# Side-chain replacements in a minibinder against an archaeal H protein

The target is the probable glycine cleavage system H protein from a Candidatus Bathyarchaeota archaeon.

Target sequence: MIKVGEYEILTGLYYTKEHEWARMEGDHFKIGITDYAQKSLHEIVYVDLPEIGKTVAQMEPIGTVESVKSVSEIYSPLSGKIIKVNEELEESPELVNESPYDAGWIVIIKPQALEKELKTLMTSEQYAEFIRELLKSEEDSI

Starting binder sequence: SRMKREFMAEFREVYAAGGPNGREKLIEHAWDKLRALNREEKAIREAGEPEGIAMLPHIARTRKAVIEALQEVLAEQ

Co-folded model of the target and the binder:
């Protein structure tokens, strides 16, 4: 676990600049949003989940997270086929706030261009530096 | 919309009734409504009946009205 300010960053994951994470689990990937993203959204009240079987391109929208503050699209870190969705989020969307890296996962995908696309994602250390720069930029804008 | 305005009026009353806990009480109230809508939608899709499926657009509009009313009432506070 890396901490940048109040934000937790789980090590061993891959990250996007839109604040999604991807965890390798055998031949497929579990996808969710980061601690930074869920804190920025505040209380999440609805998650719009995609259909199982849908094929998506890298960084294509796969659903939305809707909060008391705003609506944010969820982008796929990798091209692939959606093979599972977290149905618990229908009853308990707050799991995304409470457990963004574990119980709050959103979809599982089977990647279709893994070797090419994985290299384009940030490591946990690279995402930590990205968040440090974001926070520094926000501070300088005051 | 009329539906959003009706939810806003209800939500303002829930917020006020909660006193110092108004925000928490309102979010909890909205969560209960959204869960009920999601259960109804799931039941409709599982049943597959044409009359139920015809109601799915109304459920979607209701969900949107609840979320927008929630966001707007909380922003007023």
């Amino acid at each position: 676990m890396i901490k940048v300010g109040e934000y937790e960053i789980l090590t061993g994951l891959y990250y996007t600049k839109e604040h999604e994470w991807a965890r390798m689990e055998g031949d497929h990937f579990k996808i969710g949003i980061t601690d930074y993203a869920q804190k920025s959204l505040h209380e999440i009240v609805y998650v719009d989940l995609p259909e199982i079987g849908k094929t998506v391109a890298q960084m294509e929208p796969i659903g939305t997270v809707e909060s008391v503050k705003s609506v944010s699209e969820i982008y796929s870190p990798l091209s692939g086929k959606i093979i599972k969705v977290n149905e618990e989020l229908e009853e308990s969307p707050e799991l995304v706030n409470e457990s963004p890296y574990d119980a709050g996962w959103i979809v599982i995908i089977k990647p279709q261009a893994l070797e090419k696309e994985l290299k384009t994602l940030m490591t946990s250390e690279q995402y930590a530096e990205f968040i440090r720069e974001l926070l520094k930029s926000e501070e300088d804008s005051i | 919309s009329r539906m959003k305005r009706e939810f806003m009026a209800e939500f303002r009353e829930v917020y006020a009734a909660g006193g110092p806990n108004g925000r928490e009480k309102l979010i909890e109230h909205a969560w209960d409504k959204l869960r009920a809508l999601n259960r109804e939608e799931k039941a409709i899709r599982e049943a597959g009946e044409p009359e139920g499926i015809a109601m799915l657009p109304h459920i979607a509009r209701t969900r949107k009205a609840v979320i927008e009313a929630l966001q707007e009432v909380l922003a007023e506070q």

All structures and binding outcomes here come from computation, and none from measurement.

## 1. I44V

The first candidate trims a methyl group from the binder's Ile44, a helix 2 residue with no lasting contact with the target. With I44V, the predicted affinity stays about where it was. Valine makes no steady contact either, so the target probably has little way to sense the difference. The starting design remains the incumbent, the best design so far.

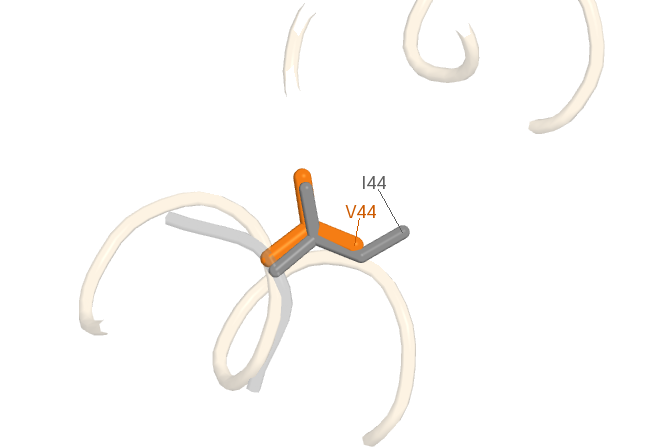
I44V, with the old side chain in gray and the new in orange; target residues, blue in close-ups, are too distant to appear here. Here and below, any dashes link polar atoms that lie close in one sampled model; a bond that most other predictions lack is treated as absent in the text.

## 2. L70Q

Binder Leu70, on helix 3, rests against the target's Val45 and Val68. L70Q is likely a setback. The binder docks differently, with Gln70 only grazing target Tyr14. A polar amide is presumably a poor partner for the two valines, which offer it no side-chain hydrogen bonds. Leucine stays.

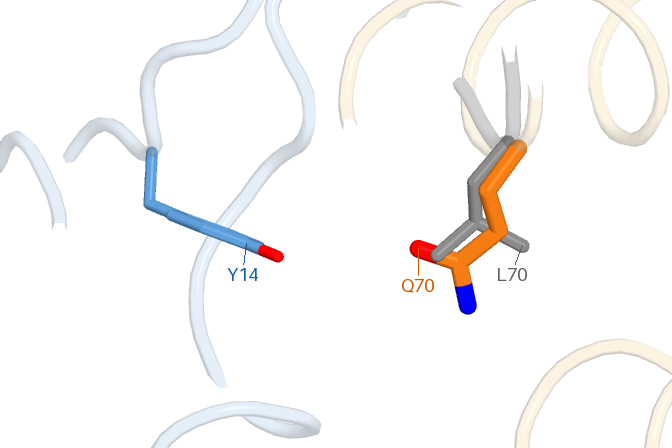
L70Q near target Tyr14, with the old binder superimposed on the new pose.

## 3. L74W

One turn along helix 3, binder Leu74 touches target Val68. If you make L74W, predicted binding goes up. Tryptophan keeps Val68 and also reaches target Glu43, while binder Ile27 picks up target Val45. The broad ring probably covers this surface well enough to outweigh the loss of the salt bridge from binder Arg23 to Glu43. This candidate becomes the incumbent.

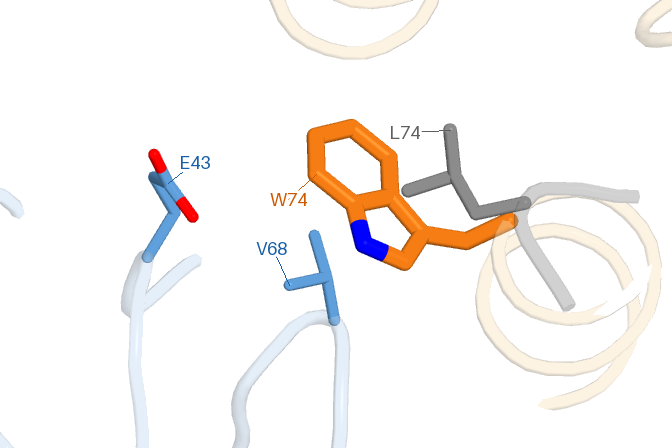
L74W beside target Glu43 and Val68.

## 4. K25A

Binder Lys25 sits on helix 2 without steadily engaging the target. With K25A, the modelled affinity rises. Alanine makes no steady contact either, and the newly gained packing of binder Ile27 on target Val45 and of binder Trp74 on target Glu43 disappears. The contacts do not explain the gain, though alanine's preference for helices may contribute. K25A is carried forward with L74W.

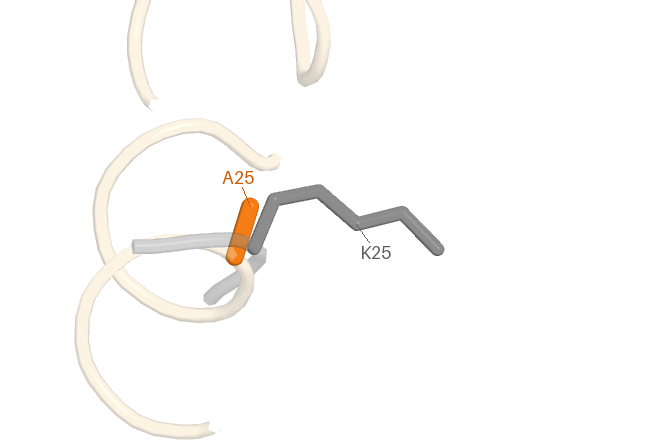
K25A, with no target residue near enough to draw.

## 5. R63S

Binder Arg63, on helix 3, lies against target Tyr46. R63S is likely a major setback. Serine has no stable contact with the target, and binder Asn38 loses its packing on Tyr46 too. Arginine's long chain and flat guanidinium group suit an aromatic neighbor, and serine is probably too short to stand in. The incumbent holds.

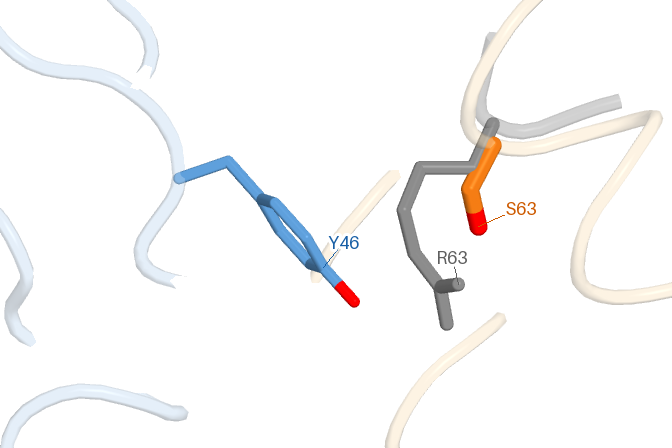
R63S next to target Tyr46.

## 6. R35T

On helix 2, binder Arg35 leans on target Glu91, hydrogen-bonds to its backbone and forms a salt bridge with target Glu94. Make R35T, and computed binding goes down. Threonine retains only the packing, and binder Trp31 loses its hydrogen bond to the backbone of target Ile44. A short, neutral side chain apparently cannot span this acidic patch. Arginine is kept.

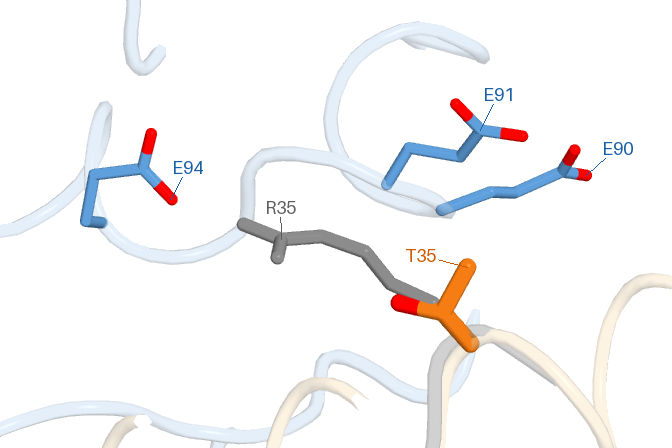
R35T with target Glu90, Glu91 and Glu94.

## 7. L70F

This candidate puts an aromatic ring where binder Leu70 meets target Val45 and Val68. With L70F, the predicted affinity falls sharply. No reliable docking arrangement emerges, so the ring's contacts cannot be read. Taken with the glutamine result, this suggests that the site needs leucine's size and shape as well as its nonpolar character. The replacement is dropped.

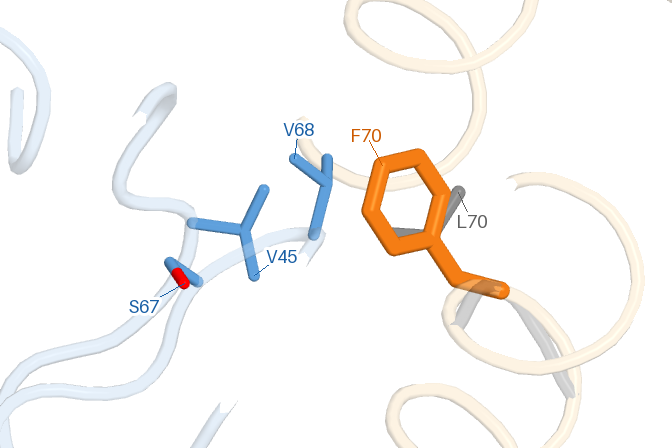
L70F overlaid on the earlier design's pose, with target Val45, Ser67 and Val68.

## 8. R35H

Here histidine replaces binder Arg35, the partner of target Glu91 and Glu94. R35H is predicted to be a large setback. Histidine preserves the Glu91 contacts but offers Glu94 a hydrogen bond in place of a salt bridge. Despite some new packing nearby, binder Arg39 loses its salt bridge to Glu91, and binder Asn38 leaves target Tyr46.

Threonine is neutral and histidine mostly so, which points to a need for positive charge, although the contacts do not clearly explain why histidine fares worse. Arg35 stays.

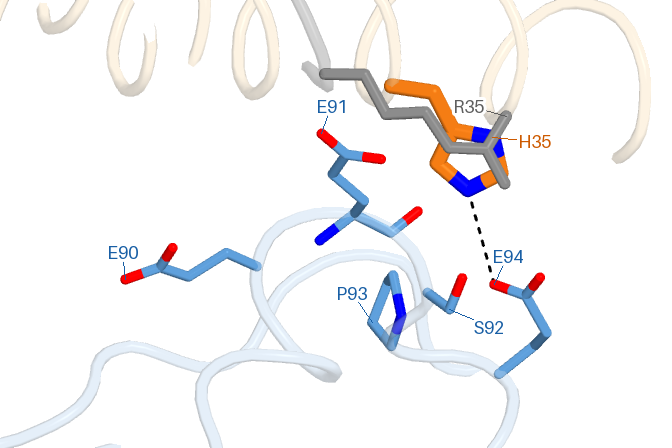
R35H along the target stretch from Glu90 to Glu94.

## 9. I67R

Binder Ile67, on helix 3, nestles against target Tyr46 and Glu66. If you make I67R, binding is expected to go down steeply. The pose shifts, and the arginine does not pair with Glu66. It instead forms a salt bridge with target Glu25, hydrogen-bonds to the backbone of target Met24 and presses against the like-charged target Arg23. Binder Arg35 and Asn38 each lose a contact. A long, charged side chain probably fits poorly in isoleucine's place, and the incumbent stands.

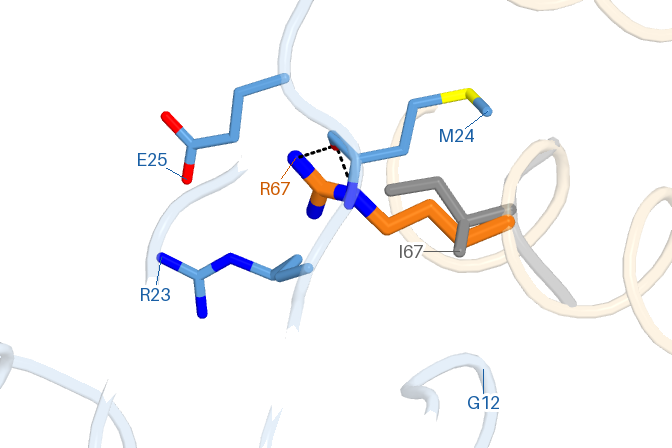
I67R with target Arg23, Met24 and Glu25, the old binder superimposed on the new pose.

## 10. W74L

Binder Trp74, now touching only Val68 on the target, reverts to leucine while Ala25 remains. W74L is likely a severe setback. Leucine still reaches Val68, and the salt bridge between binder Arg23 and target Glu43 returns. As in candidate 3, the larger ring seems to be worth more than that ion pair. Tryptophan is retained.

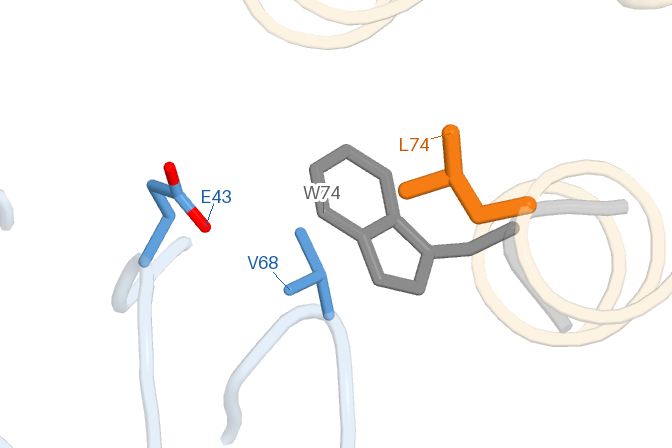
W74L beside target Glu43 and Val68.

## 11. Q71Y

From helix 3, binder Gln71 hydrogen-bonds to the backbone of target Ser67 and contacts target Val68. Q71Y is likely a big step backward. The binder no longer settles into a trustworthy pose, so any explanation is tentative. A rigid phenol may be unable to reach the backbone as the flexible amide does without crowding its neighbors. Glutamine stays.

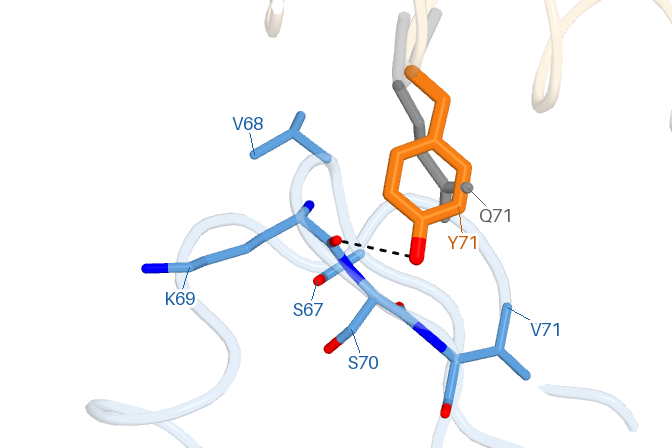
Q71Y with the target segment from Ser67 to Val71.

## 12. L34K

Binder Leu34, on helix 2, sits against target Val45. Make L34K, and modelled binding drops a long way. Lysine keeps Val45, touches target Tyr46 and gains a salt bridge with target Glu66. Other polar contacts appear too, but binder Arg35 switches its salt bridge from target Glu94 to Glu91, and binder Ile67 loses Tyr46. Stripping water from a charge beside this nonpolar patch may cost more than the new pairings repay. The incumbent is unchanged.

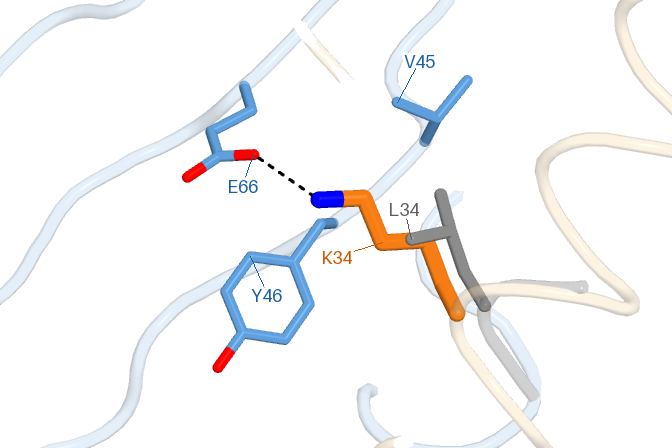
L34K among target Val45, Tyr46 and Glu66.

## 13. I27Y

In the incumbent, Ile27 on helix 2 contacts target Glu43. With I27Y, the computed affinity falls substantially. Tyrosine touches more of the target, adding Val45 and Val68. However, binder Trp31 loses its backbone hydrogen bond to target Ile44, and binder Arg35 loses both its hydrogen bond and its packing with target Glu91. The extra bulk may lever helix 2 out of position. Isoleucine is kept.

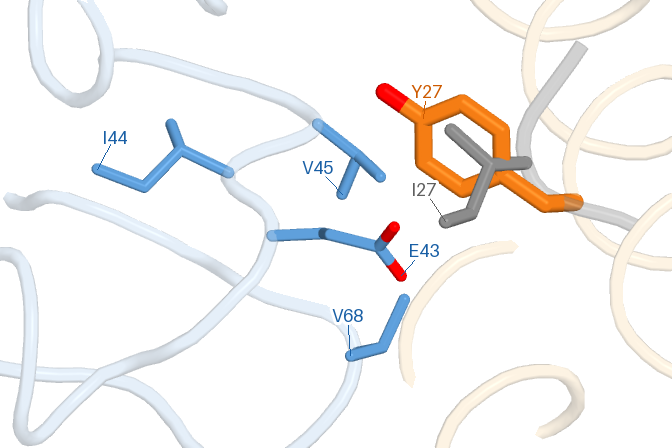
I27Y with target Glu43, Ile44, Val45 and Val68.

## 14. W31R

Binder Trp31, on helix 2, hydrogen-bonds to the backbone of target Ile44 and lies against target Val45 and Glu94. W31R is likely an improvement. Arginine preserves all of this, adds a hydrogen bond to target Asn97 and takes over the Glu94 salt bridge from binder Arg35. It probably suits this boundary because its hydrocarbon stem can cover the valine while its charged tip finds polar partners. W31R joins K25A and L74W in the new incumbent.

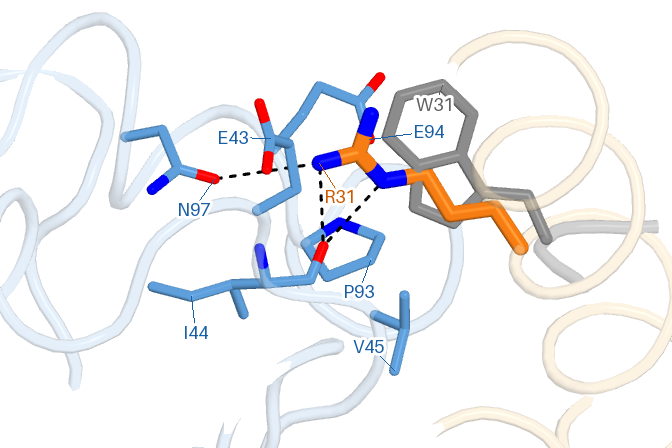
W31R with target residues including Ile44, Val45, Glu94 and Asn97.

## 15. I27N

This replacement gives binder Ile27, still against target Glu43, a polar side chain of similar size. If you make I27N, predicted binding goes down heavily. Asparagine still touches Glu43, but binder Arg31 loses its packing on target Glu94, and binder Lys42 its salt bridge with target Glu90. Tyrosine also disturbs contacts farther along helix 2, so a compact, nonpolar residue here may help seat the whole helix. Ile27 stays.

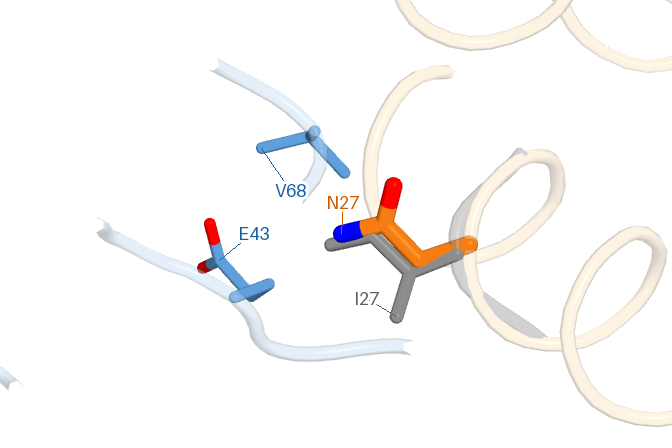
I27N near target Glu43 and Val68.

## 16. W74K

Lysine takes the place of binder Trp74, which rests on target Val68. With W74K, the expected affinity falls. Lysine maintains that contact, and salt bridges return from binder Arg23 to target Glu43 and from binder Arg35 to target Glu94. Like leucine, it probably cannot match the ring's broad surface, even with those ion pairs restored. The incumbent keeps tryptophan.

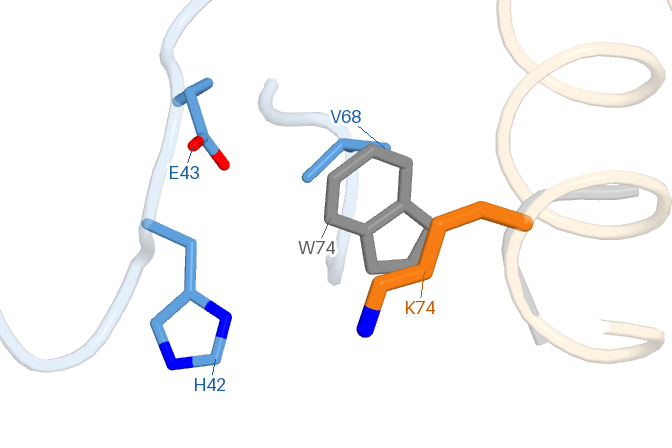
W74K with target His42, Glu43 and Val68.

## What this target wants from a binder

The best design overall is candidate 14, which carries K25A, W31R and L74W and is predicted to bind far better than the starting design, with a confidently modelled interface.

Final binder sequence: SRMKREFMAEFREVYAAGGPNGREALIEHARDKLRALNREEKAIREAGEPEGIAMLPHIARTRKAVIEALQEVWAEQ

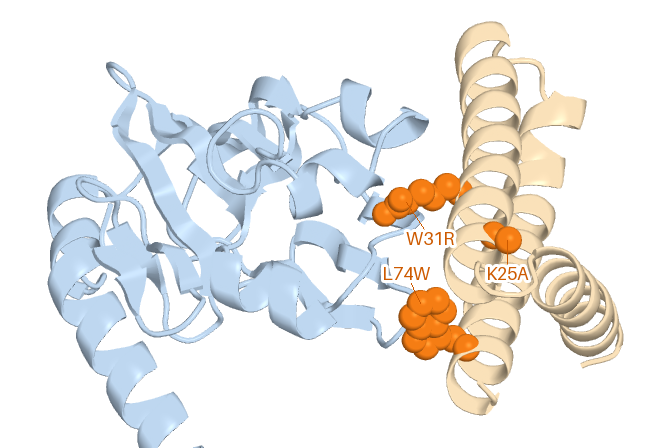
The final complex, with the target in pale blue, the binder in pale orange and the side chains that differ from the start as orange spheres.

The predictions favor closely fitting, nonpolar side chains on and around the target's Val45, Tyr46 and Val68. Binder Leu34, Ile67 and Leu70 supply them, with Ile27 alongside on target Glu43. A broad tryptophan ring is preferred at binder position 74. Helix 3 also benefits from the reach of Arg63 to target Tyr46, and of Gln71 to the backbone of target Ser67.

Opposite the target's acidic Glu90, Glu91 and Glu94, the predictions favor long, positive side chains, particularly arginine at binder positions 31 and 35. Binder Asn38, Arg39 and Lys42 add polar contacts there, though no candidate tests them directly. Away from the interface, alanine is preferred to lysine at binder position 25.

The replacements to avoid in the binder are polar or charged residues at 27, 34, 67 and 70, aromatic bulk at 27, 70 and 71, and smaller side chains at 35, 63 and 74. An extra contact or salt bridge is a poor guide by itself, so check whether the rest of the modelled interface survives the change.